Substitutions in a minibinder against a Bacteroidota protein-tyrosine-phosphatase

The target was a protein-tyrosine-phosphatase from Bacteroidota.

Target sequence: MQERPKFLVVCGKNKKRSRTAEFIFKNDERFYIRSVGVSPKSNRKITENDINWADLILVMENDHKQKIKKIYSHLEIPTIETLNIPDEYEFMDEELIEILTEKINSFL

Starting minibinder sequence: SAELLQSVISILLNNFAPSDDPEDIEAYEKLVEKFKEKLDKEEGLTEEQRKEMEEQLRRFEELVEEKKKQQ

Folding the sequences together gives this model.
């Protein structure tokens, strides 16, 4: 199969961590990427359509994984991997970009 | 490490696609300056690795400057 995998990247509010991931990878030809947040106050809030779209879900913290599993227990949820990136970085932070690059590349 | 720094610079250059949002351009400008500093301080590079990474970062900086001028 030569189709590009579809990665859904998730953090709390989709303003910093997951938004940075989408920003730096959005034109990468190896995969498709979308970013969302699990919080009601998210820039872009996760939906059922996002769950159904994804081949792999990458969450920043285990709490995000548990929330997705609880809310979408009625769906067939793709594999969820936790990246373990704490909420300590601003949007496009240099160190965050290095961490995201290393971790996301490991799934490709 | 040298490999990680190379990977990051390459990804930024190859995937550069800012929106029309001025905050995105400002973020890229800050990033250019930060990676210039990191590259200057990185001691584990061969001469060839350094030249390649400097050229990639320069091209990235040019893309950011061109986008900024469109604003």
């Amino acid at each position: 199969m030569q189709e590009r995998p579809k990665f859904l990247v998730v953090c709390g509010k989709n303003k910093k961590r997951s938004r940075t991931a989408e920003f730096i990878f959005k034109n990468d030809e190896r995969f498709y990427i979308r970013s969302v947040g699990v919080s009601p106050k998210s820039n872009r809030k996760i939906t059922e359509n996002d769950i159904n779209w994804a081949d792999l879900i990458l969450v920043m913290e285990n709490d995000h994984k548990q929330k997705i599993k609880k809310i979408y227990s009625h769906l067939e949820i793709p594999t969820i991997e936790t990246l373990n990136i704490p909420d300590e970085y601003e949007f496009m932070d240099e160190e965050l970009i290095e961490i995201l690059t290393e971790k996301i590349n490991s799934f490709l | 490490s040298a490999e990680l720094l190379q990977s990051v610079i390459s990804i930024l250059l190859n995937n550069f696609a800012p929106s029309d949002d001025p905050e995105d351009i400002e973020a890229y400008e800050k990033l250019v300056e930060k990676f210039k500093e990191k590259l200057d301080k990185e001691e584990g590079l061969t001469e060839e690795q350094r030249k390649e990474m400097e050229e990639q970062l320069r091209r990235f900086e040019e893309l950011v400057e061109e986008k900024k001028k469109q604003q």

Every structure and effect described here came from a computed prediction of the complex, and none was measured.

The first candidate, V8Y, ranked far lower than the starting design. Valine 8, in the binder's first helix, had rested against target E98 and T101, and with tyrosine there the binder could no longer be placed reliably. The ring was probably too large for a position so close to the target helix. The starting design remained the parent.

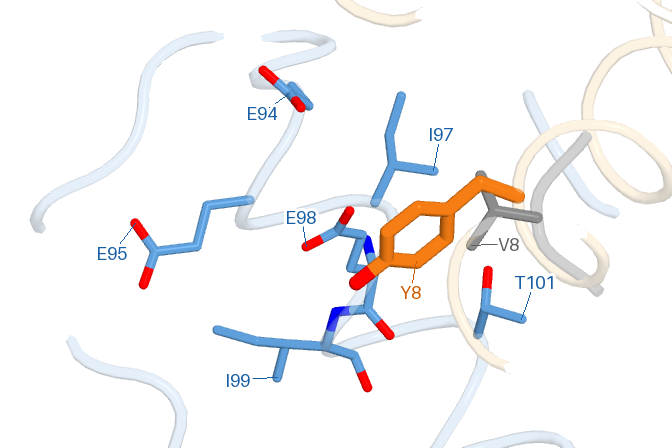
V8Y overlaid on the parent's pose near target E98 and T101, with the old side chain in gray, the new one in orange and target residues in blue. The close-ups each come from a single predicted structure, whose polar contacts are dashed; the text goes by what most predictions agree on, which may be fewer bonds.

N15V/S19A reduced predicted binding. In the parent, N15 of the first helix lay against target N27 and D28 and hydrogen-bonded to the D28 backbone, while the binder's loop residue S19 had no lasting contact. The candidate's pose was uncertain. Valine cannot form a side-chain hydrogen bond, which made N15V the likelier cause, although the two substitutions were not separated.

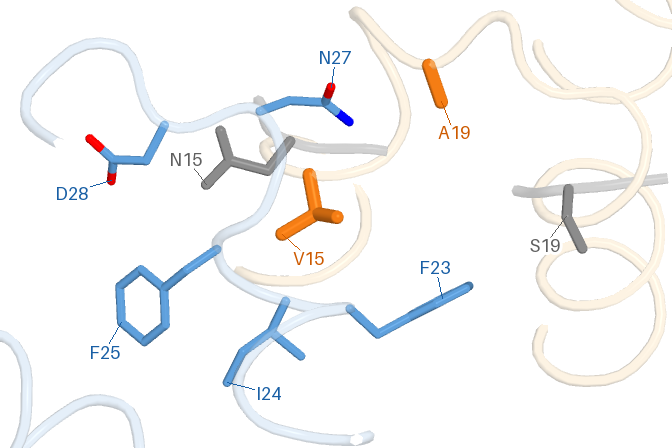
N15V/S19A, shown with target F23, I24, F25, N27 and D28.

With L4H, predicted binding fell sharply. Leucine 4, near the start of the first helix, had only grazed target E98 and E102, yet the histidine version had no well-defined position on the target. So light a contact did not explain so large a loss.

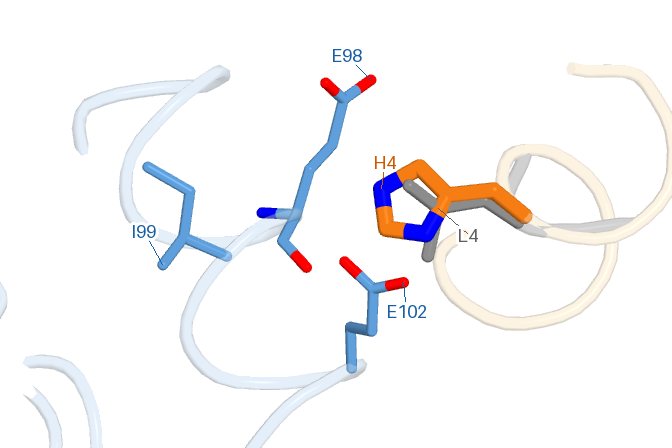
L4H overlaid on the parent's pose beside target E98, I99 and E102.

P18N ranked far higher and became the new parent. Proline 18, at the end of the first helix, had just brushed target F23, whereas asparagine hydrogen-bonded to the backbone of target N27. Binder N15 also gained a bond to that backbone and settled against target I24 and F25. Some contacts were given up: binder I11 with target T101, binder A27 with target M92, and the salt bridge from binder D24 to target R19. Proline has no hydrogen-bond donor, so an amide plausibly made a much better partner for the exposed backbone of this target loop.

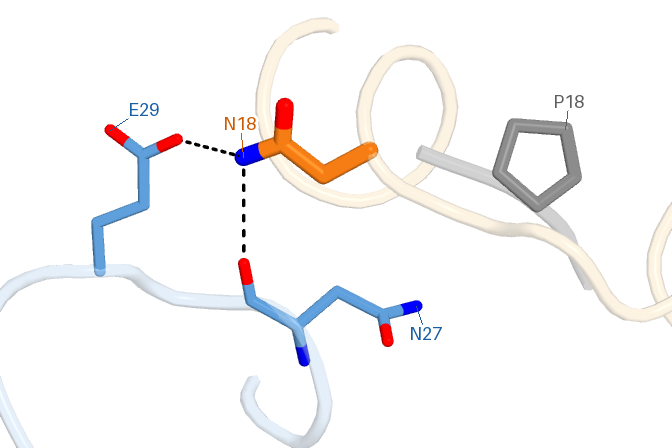
P18N near target N27 and E29, with the earlier binder overlaid on the new pose.

L31F, in the second helix, greatly reduced predicted binding. The leucine had sat against both target M92 and I97, and phenylalanine kept only I97. Binder N15 picked up a hydrogen bond to the backbone of target F23, which did not make up the difference. This hydrophobic patch seemed to fit a branched aliphatic side chain better than a larger, flat ring.

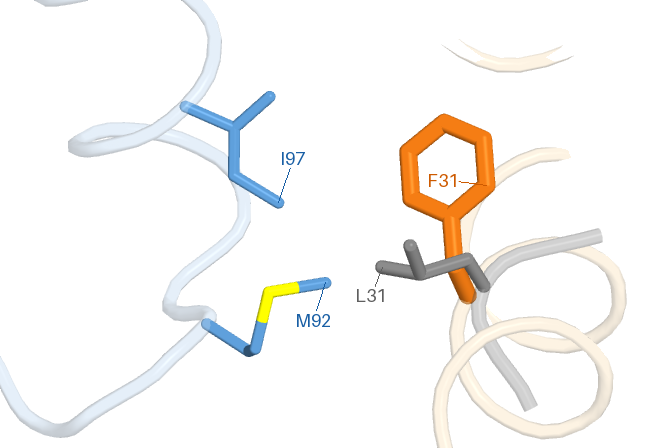
L31F beside target M92 and I97.

E33D left predicted binding essentially unchanged, and the parent was kept. Neither glutamate nor aspartate at this second-helix position made a persistent contact with the target, so shortening the side chain while keeping its charge had little to disturb.

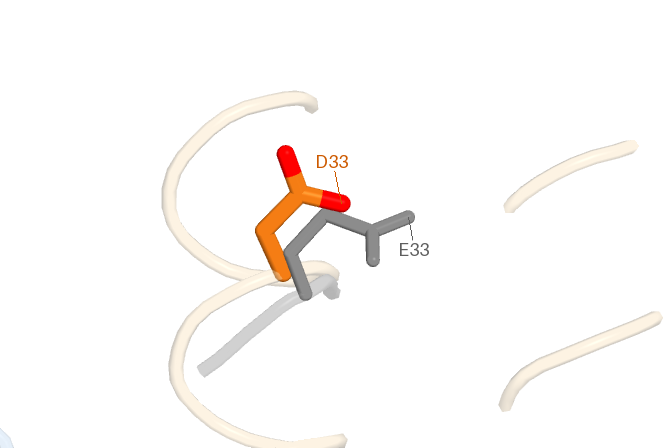
E33D, with no target residue near enough to be drawn.

The candidate carrying D21V ranked lower. Aspartate 21, in the loop between the binder's first two helices, had been at the edge of contact with target K26. Valine made no stable contact, although binder N15 gained a hydrogen bond to the backbone of target F23. The cost may have come from removing a negative charge near the lysine, or from putting a branched hydrophobic residue in a polar loop.

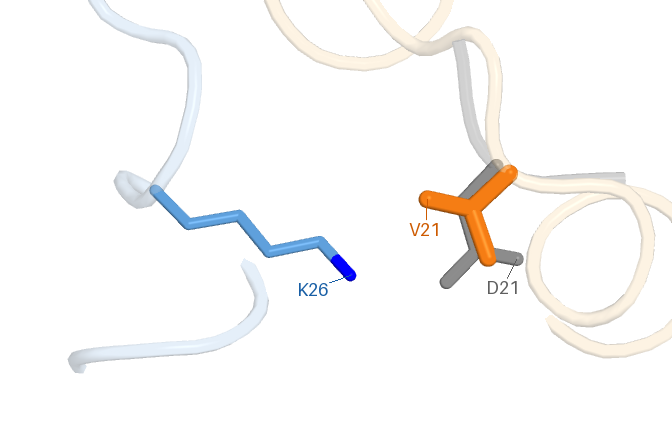
D21V, shown with target K26.

L4N/K38R ranked about level with the parent and was not carried forward. At binder position 4, a contact with target E102 gave way to a hydrogen bond to the backbone of target E98. In the second helix, arginine 38 preserved the lysine's salt bridge to that same glutamate. Elsewhere, binder K34 bonded to the backbone of target M92 and binder F35 reached target E98, while binder L31 lost target I97. Gains and losses may have cancelled, and leucine 4 appeared replaceable, at least in this pairing.

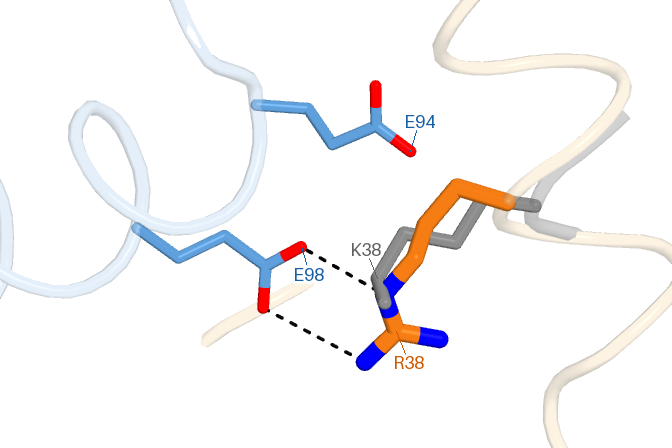
The K38R substitution beside target E94 and E98.

For L4M/N15F, predicted binding was much reduced. In the parent, L4 touched target E102, while N15 nestled among target I24, F25, N27 and D28 and hydrogen-bonded to the backbones of I24 and N27. No dependable pose emerged for the candidate. Phenylalanine would remove those side-chain bonds and probably crowd the loop, but a contribution from the methionine could not be excluded.

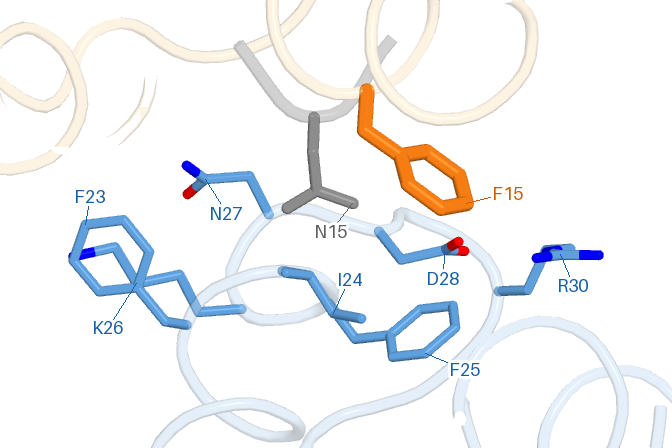
The N15F substitution, shown with target F23 through D28 and R30.

D21E made no appreciable difference to predicted binding, so the parent stayed. The longer glutamate formed a salt bridge with target K26, which aspartate had hardly reached. Exposed salt bridges often return little once desolvation and side-chain ordering are paid for. Taken with D21V, this suggested that an acidic residue suited the binder's loop whether or not it paired directly with the lysine.

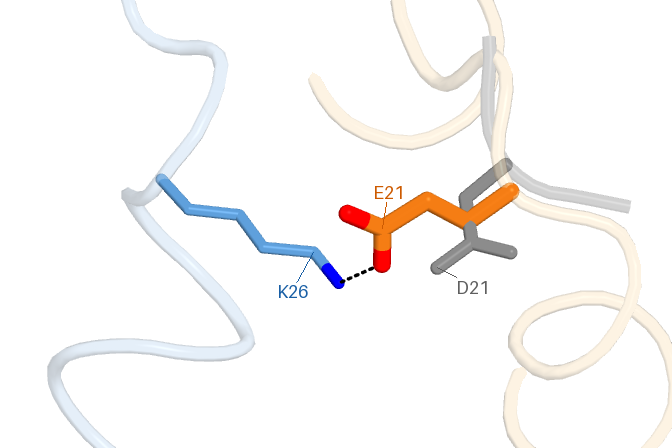
D21E, shown with target K26.

I11Q improved predicted binding and was carried forward. Isoleucine 11, in the first helix, had leaned on target F25, and glutamine instead hydrogen-bonded to target N105. Binder K34 gained a bond to the backbone of target M92, while binder N15 lost its packing against target I24 and F25 and its bond to the N27 backbone. Position 11 lay within reach of both an aromatic and a polar partner, and pairing amide with amide seemed the better use of it, though the accompanying shifts may also have mattered.

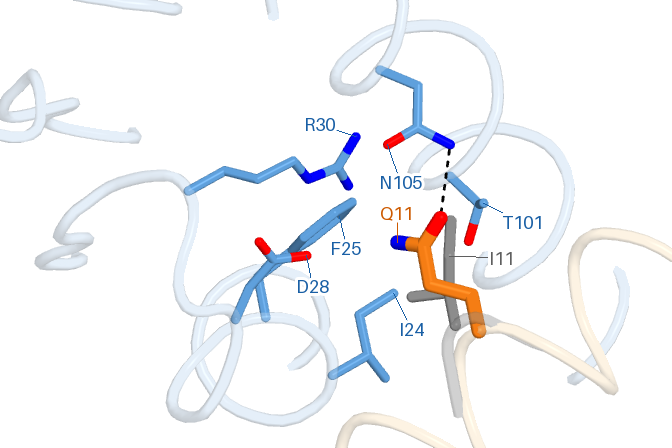
I11Q among target I24, F25, D28, R30, T101 and N105.

K38E ranked far below this new parent. The lysine had formed a salt bridge with target E98, and glutamate put a negative charge close to both target E94 and E98. Contacts were lost further away too: binder N15 with target D28, binder L31 with target M92, and the bond from binder N18 to the target N27 backbone. Since arginine had been tolerated in L4N/K38R, the likely explanation was that this acidic helix favored a positive partner and repelled a negative one.

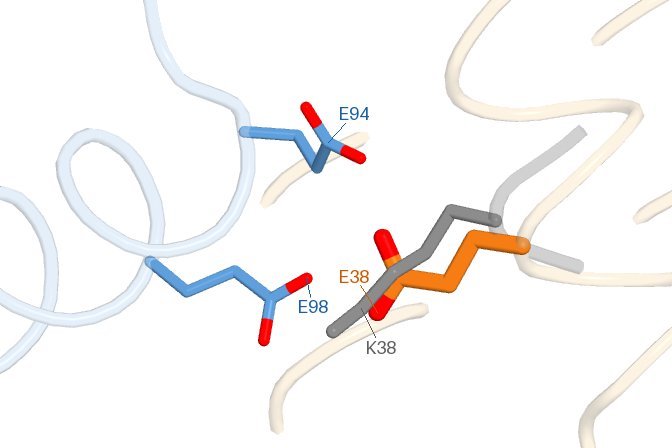
K38E beside target E94 and E98.

N15D cut predicted binding severely. The parent's asparagine hydrogen-bonded to the backbone of target I24, lay against target N27 and D28, and bonded to N27 through its own backbone. With aspartate, the binder's placement became unreliable. The two side chains are almost the same shape, but aspartate cannot donate a hydrogen bond, and its charge was probably unwelcome beside backbone carbonyls and target D28.

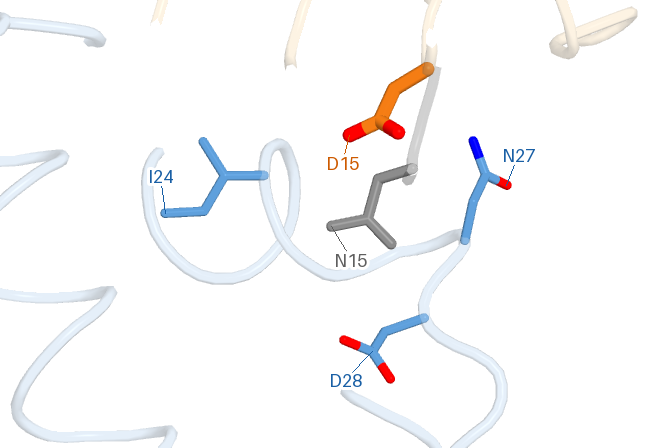
N15D, shown with target I24, N27 and D28.

S7L/V8T ranked higher and took over as the parent. Serine 7, in the first helix, had made no consistent contact, whereas leucine reached target T101. Next door, valine 8 had touched target E98 and T101, and threonine kept only E98. Binder N15 also lost its contact with target D28. Leucine may have covered T101 more effectively while threonine offered a valine-sized, more polar neighbor to the glutamate, but neither substitution was tested alone, so the gain belonged to the pair.

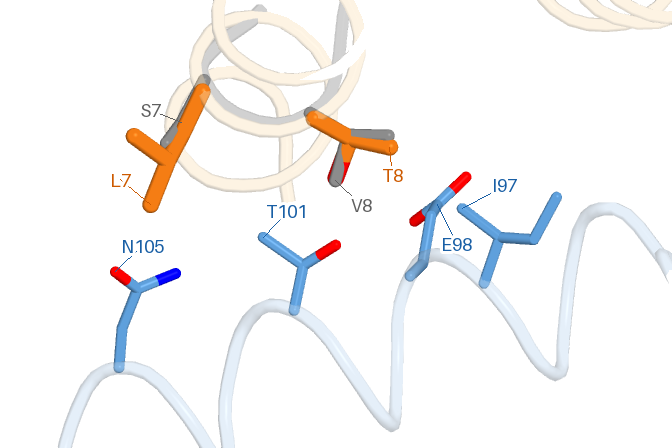
S7L/V8T beside target I97, E98, T101 and N105.

N15D was then made in this parent, and again it ranked far lower. Here the asparagine hydrogen-bonded to the backbones of target I24, N27 and D28 and rested on F25 and N27, while the aspartate version found no convincing binding mode. The same result in two backgrounds strengthened the inference that the loop needed a neutral side chain able to donate hydrogen bonds.

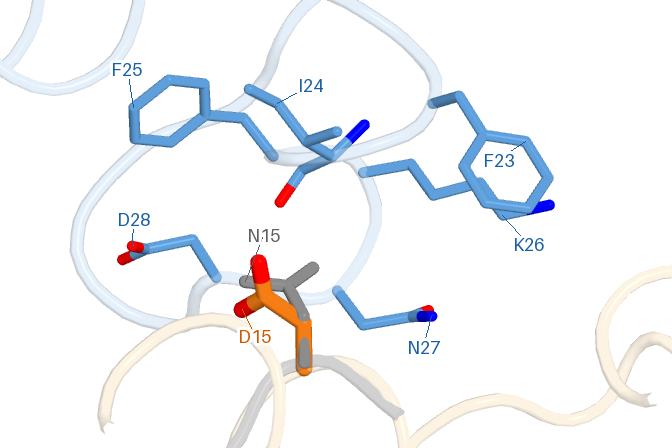
N15D overlaid on the parent's pose beside target F23 through D28.

N18P, which restored the starting residue, strongly reduced predicted binding. The hydrogen bond to the target N27 backbone disappeared, and proline made no regular contact in its place. Binder N15 lost its bond to target I24, binder D24 its salt bridge to target K26, and binder A27 its contact with target F23. New contacts from binder N15, L31 and F35 to target D28, E94 and E98, respectively, did not compensate. Asparagine 18 thus appeared to help seat its neighbors as well as making its own bond.

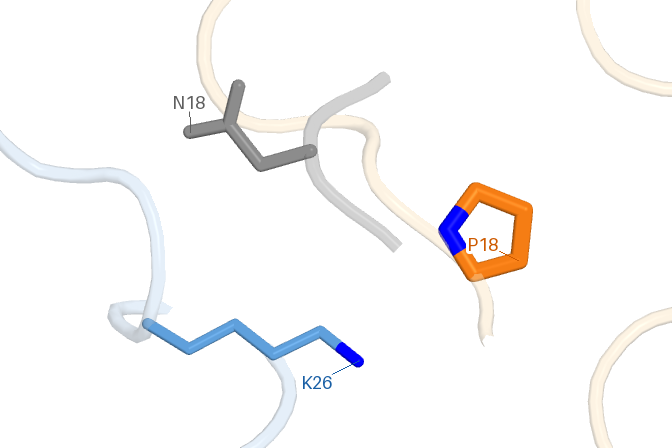
N18P near target K26, with the earlier binder overlaid on the new pose.

With K34R, the ranking was about the same, and lysine was retained. Arginine at this second-helix position kept the hydrogen bond to the backbone of target M92 and added packing and a salt bridge with target E94. As with D21E, an extra ion pair in the model brought no clear advantage.

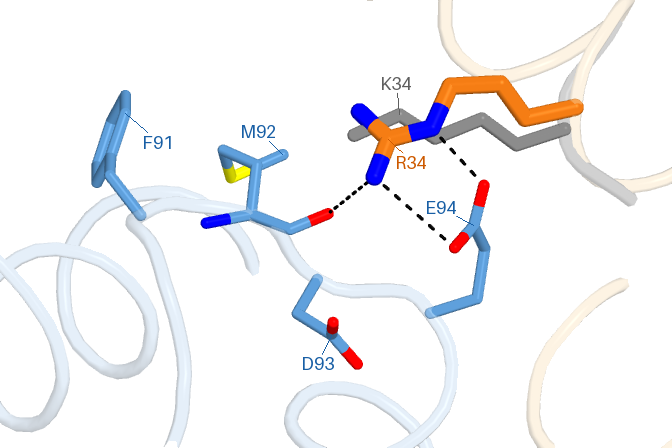
K34R beside target F91, M92, D93 and E94.

Predicted binding was effectively unchanged by L39V, which was not adopted. Neither side chain at this second-helix position engaged the target in a sustained way, even though it directly followed the charge-sensitive binder position 38.

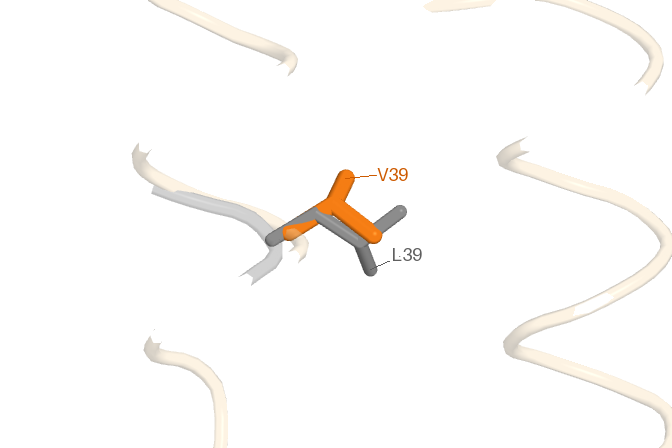
L39V, with no target residue close enough to appear.

T8H ranked far lower than the parent. Threonine had lain against target E98, and with histidine the complex could not be modelled with any certainty. Valine and threonine had both been accommodated here while tyrosine and histidine had not, which pointed to size and shape more than polarity as the constraint.

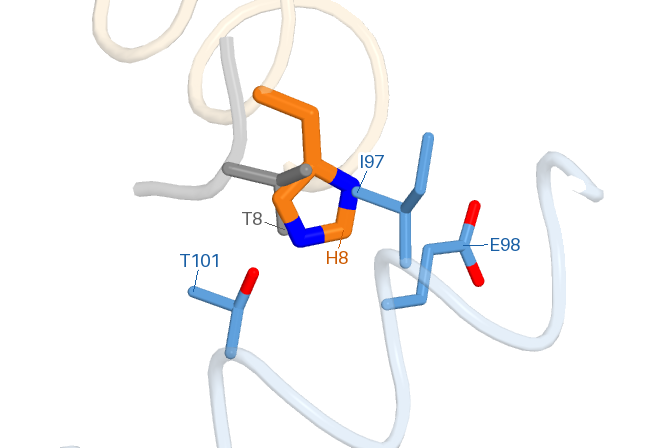
T8H overlaid on the parent's pose beside target I97, E98 and T101.

The best design of the run carried S7L/V8T/I11Q/P18N. It ranked far higher than the starting design, and its interface was predicted with confidence.

Final minibinder sequence: SAELLQLTISQLLNNFANSDDPEDIEAYEKLVEKFKEKLDKEEGLTEEQRKEMEEQLRRFEELVEEKKKQQ

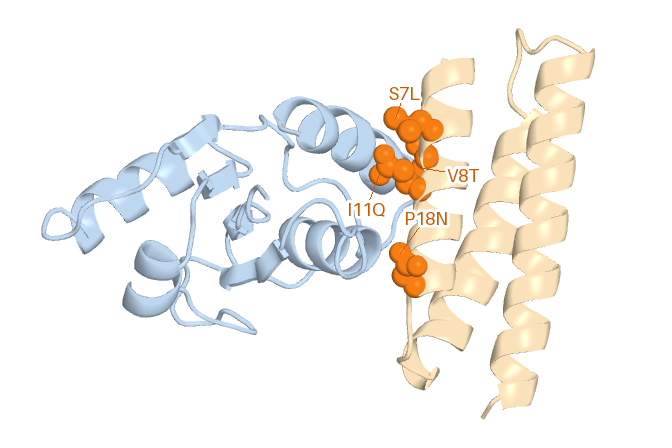
The whole final complex, with the target in pale blue, the binder in pale orange and the side chains that differ from the start as orange spheres.

Taken together, the predictions favored a binder that met the backbone of target I24, N27 and D28 with neutral amides. Asparagines at binder positions 15 and 18 did this, and every candidate that replaced either ranked lower. Along the rest of the first helix, the preferred arrangement had Q11 bonding to target N105, L12 against target I24 and I97, and the L7 and T8 pair against target T101 and E98. Binder L4 lay on target E98 and E102.

From the second helix, the predictions favored hydrophobic contacts flanked by complementary charges. Binder A27 and Y28 covered target F23, binder L31 spanned target M92 and I97, and binder F35 met target E94 and I97. At one end, binder D24 paired with target K26, with an acidic residue preferred nearby at binder position 21. At the other, lysine or arginine at binder position 34 bonded to the target M92 backbone, and binder K38 paired with target E95 and E98. Binder positions 12, 24, 27, 28 and 35 were never varied, so their roles rested on modelled contacts alone.

The binder changes to avoid, by these predictions, were aromatic rings at positions 8 and 31, histidine at 4, loss of the amide at 15, proline at 18, valine at 21 and a negative charge at 38. Additional salt bridges from positions 21 and 34 were tolerated but left predicted binding unchanged.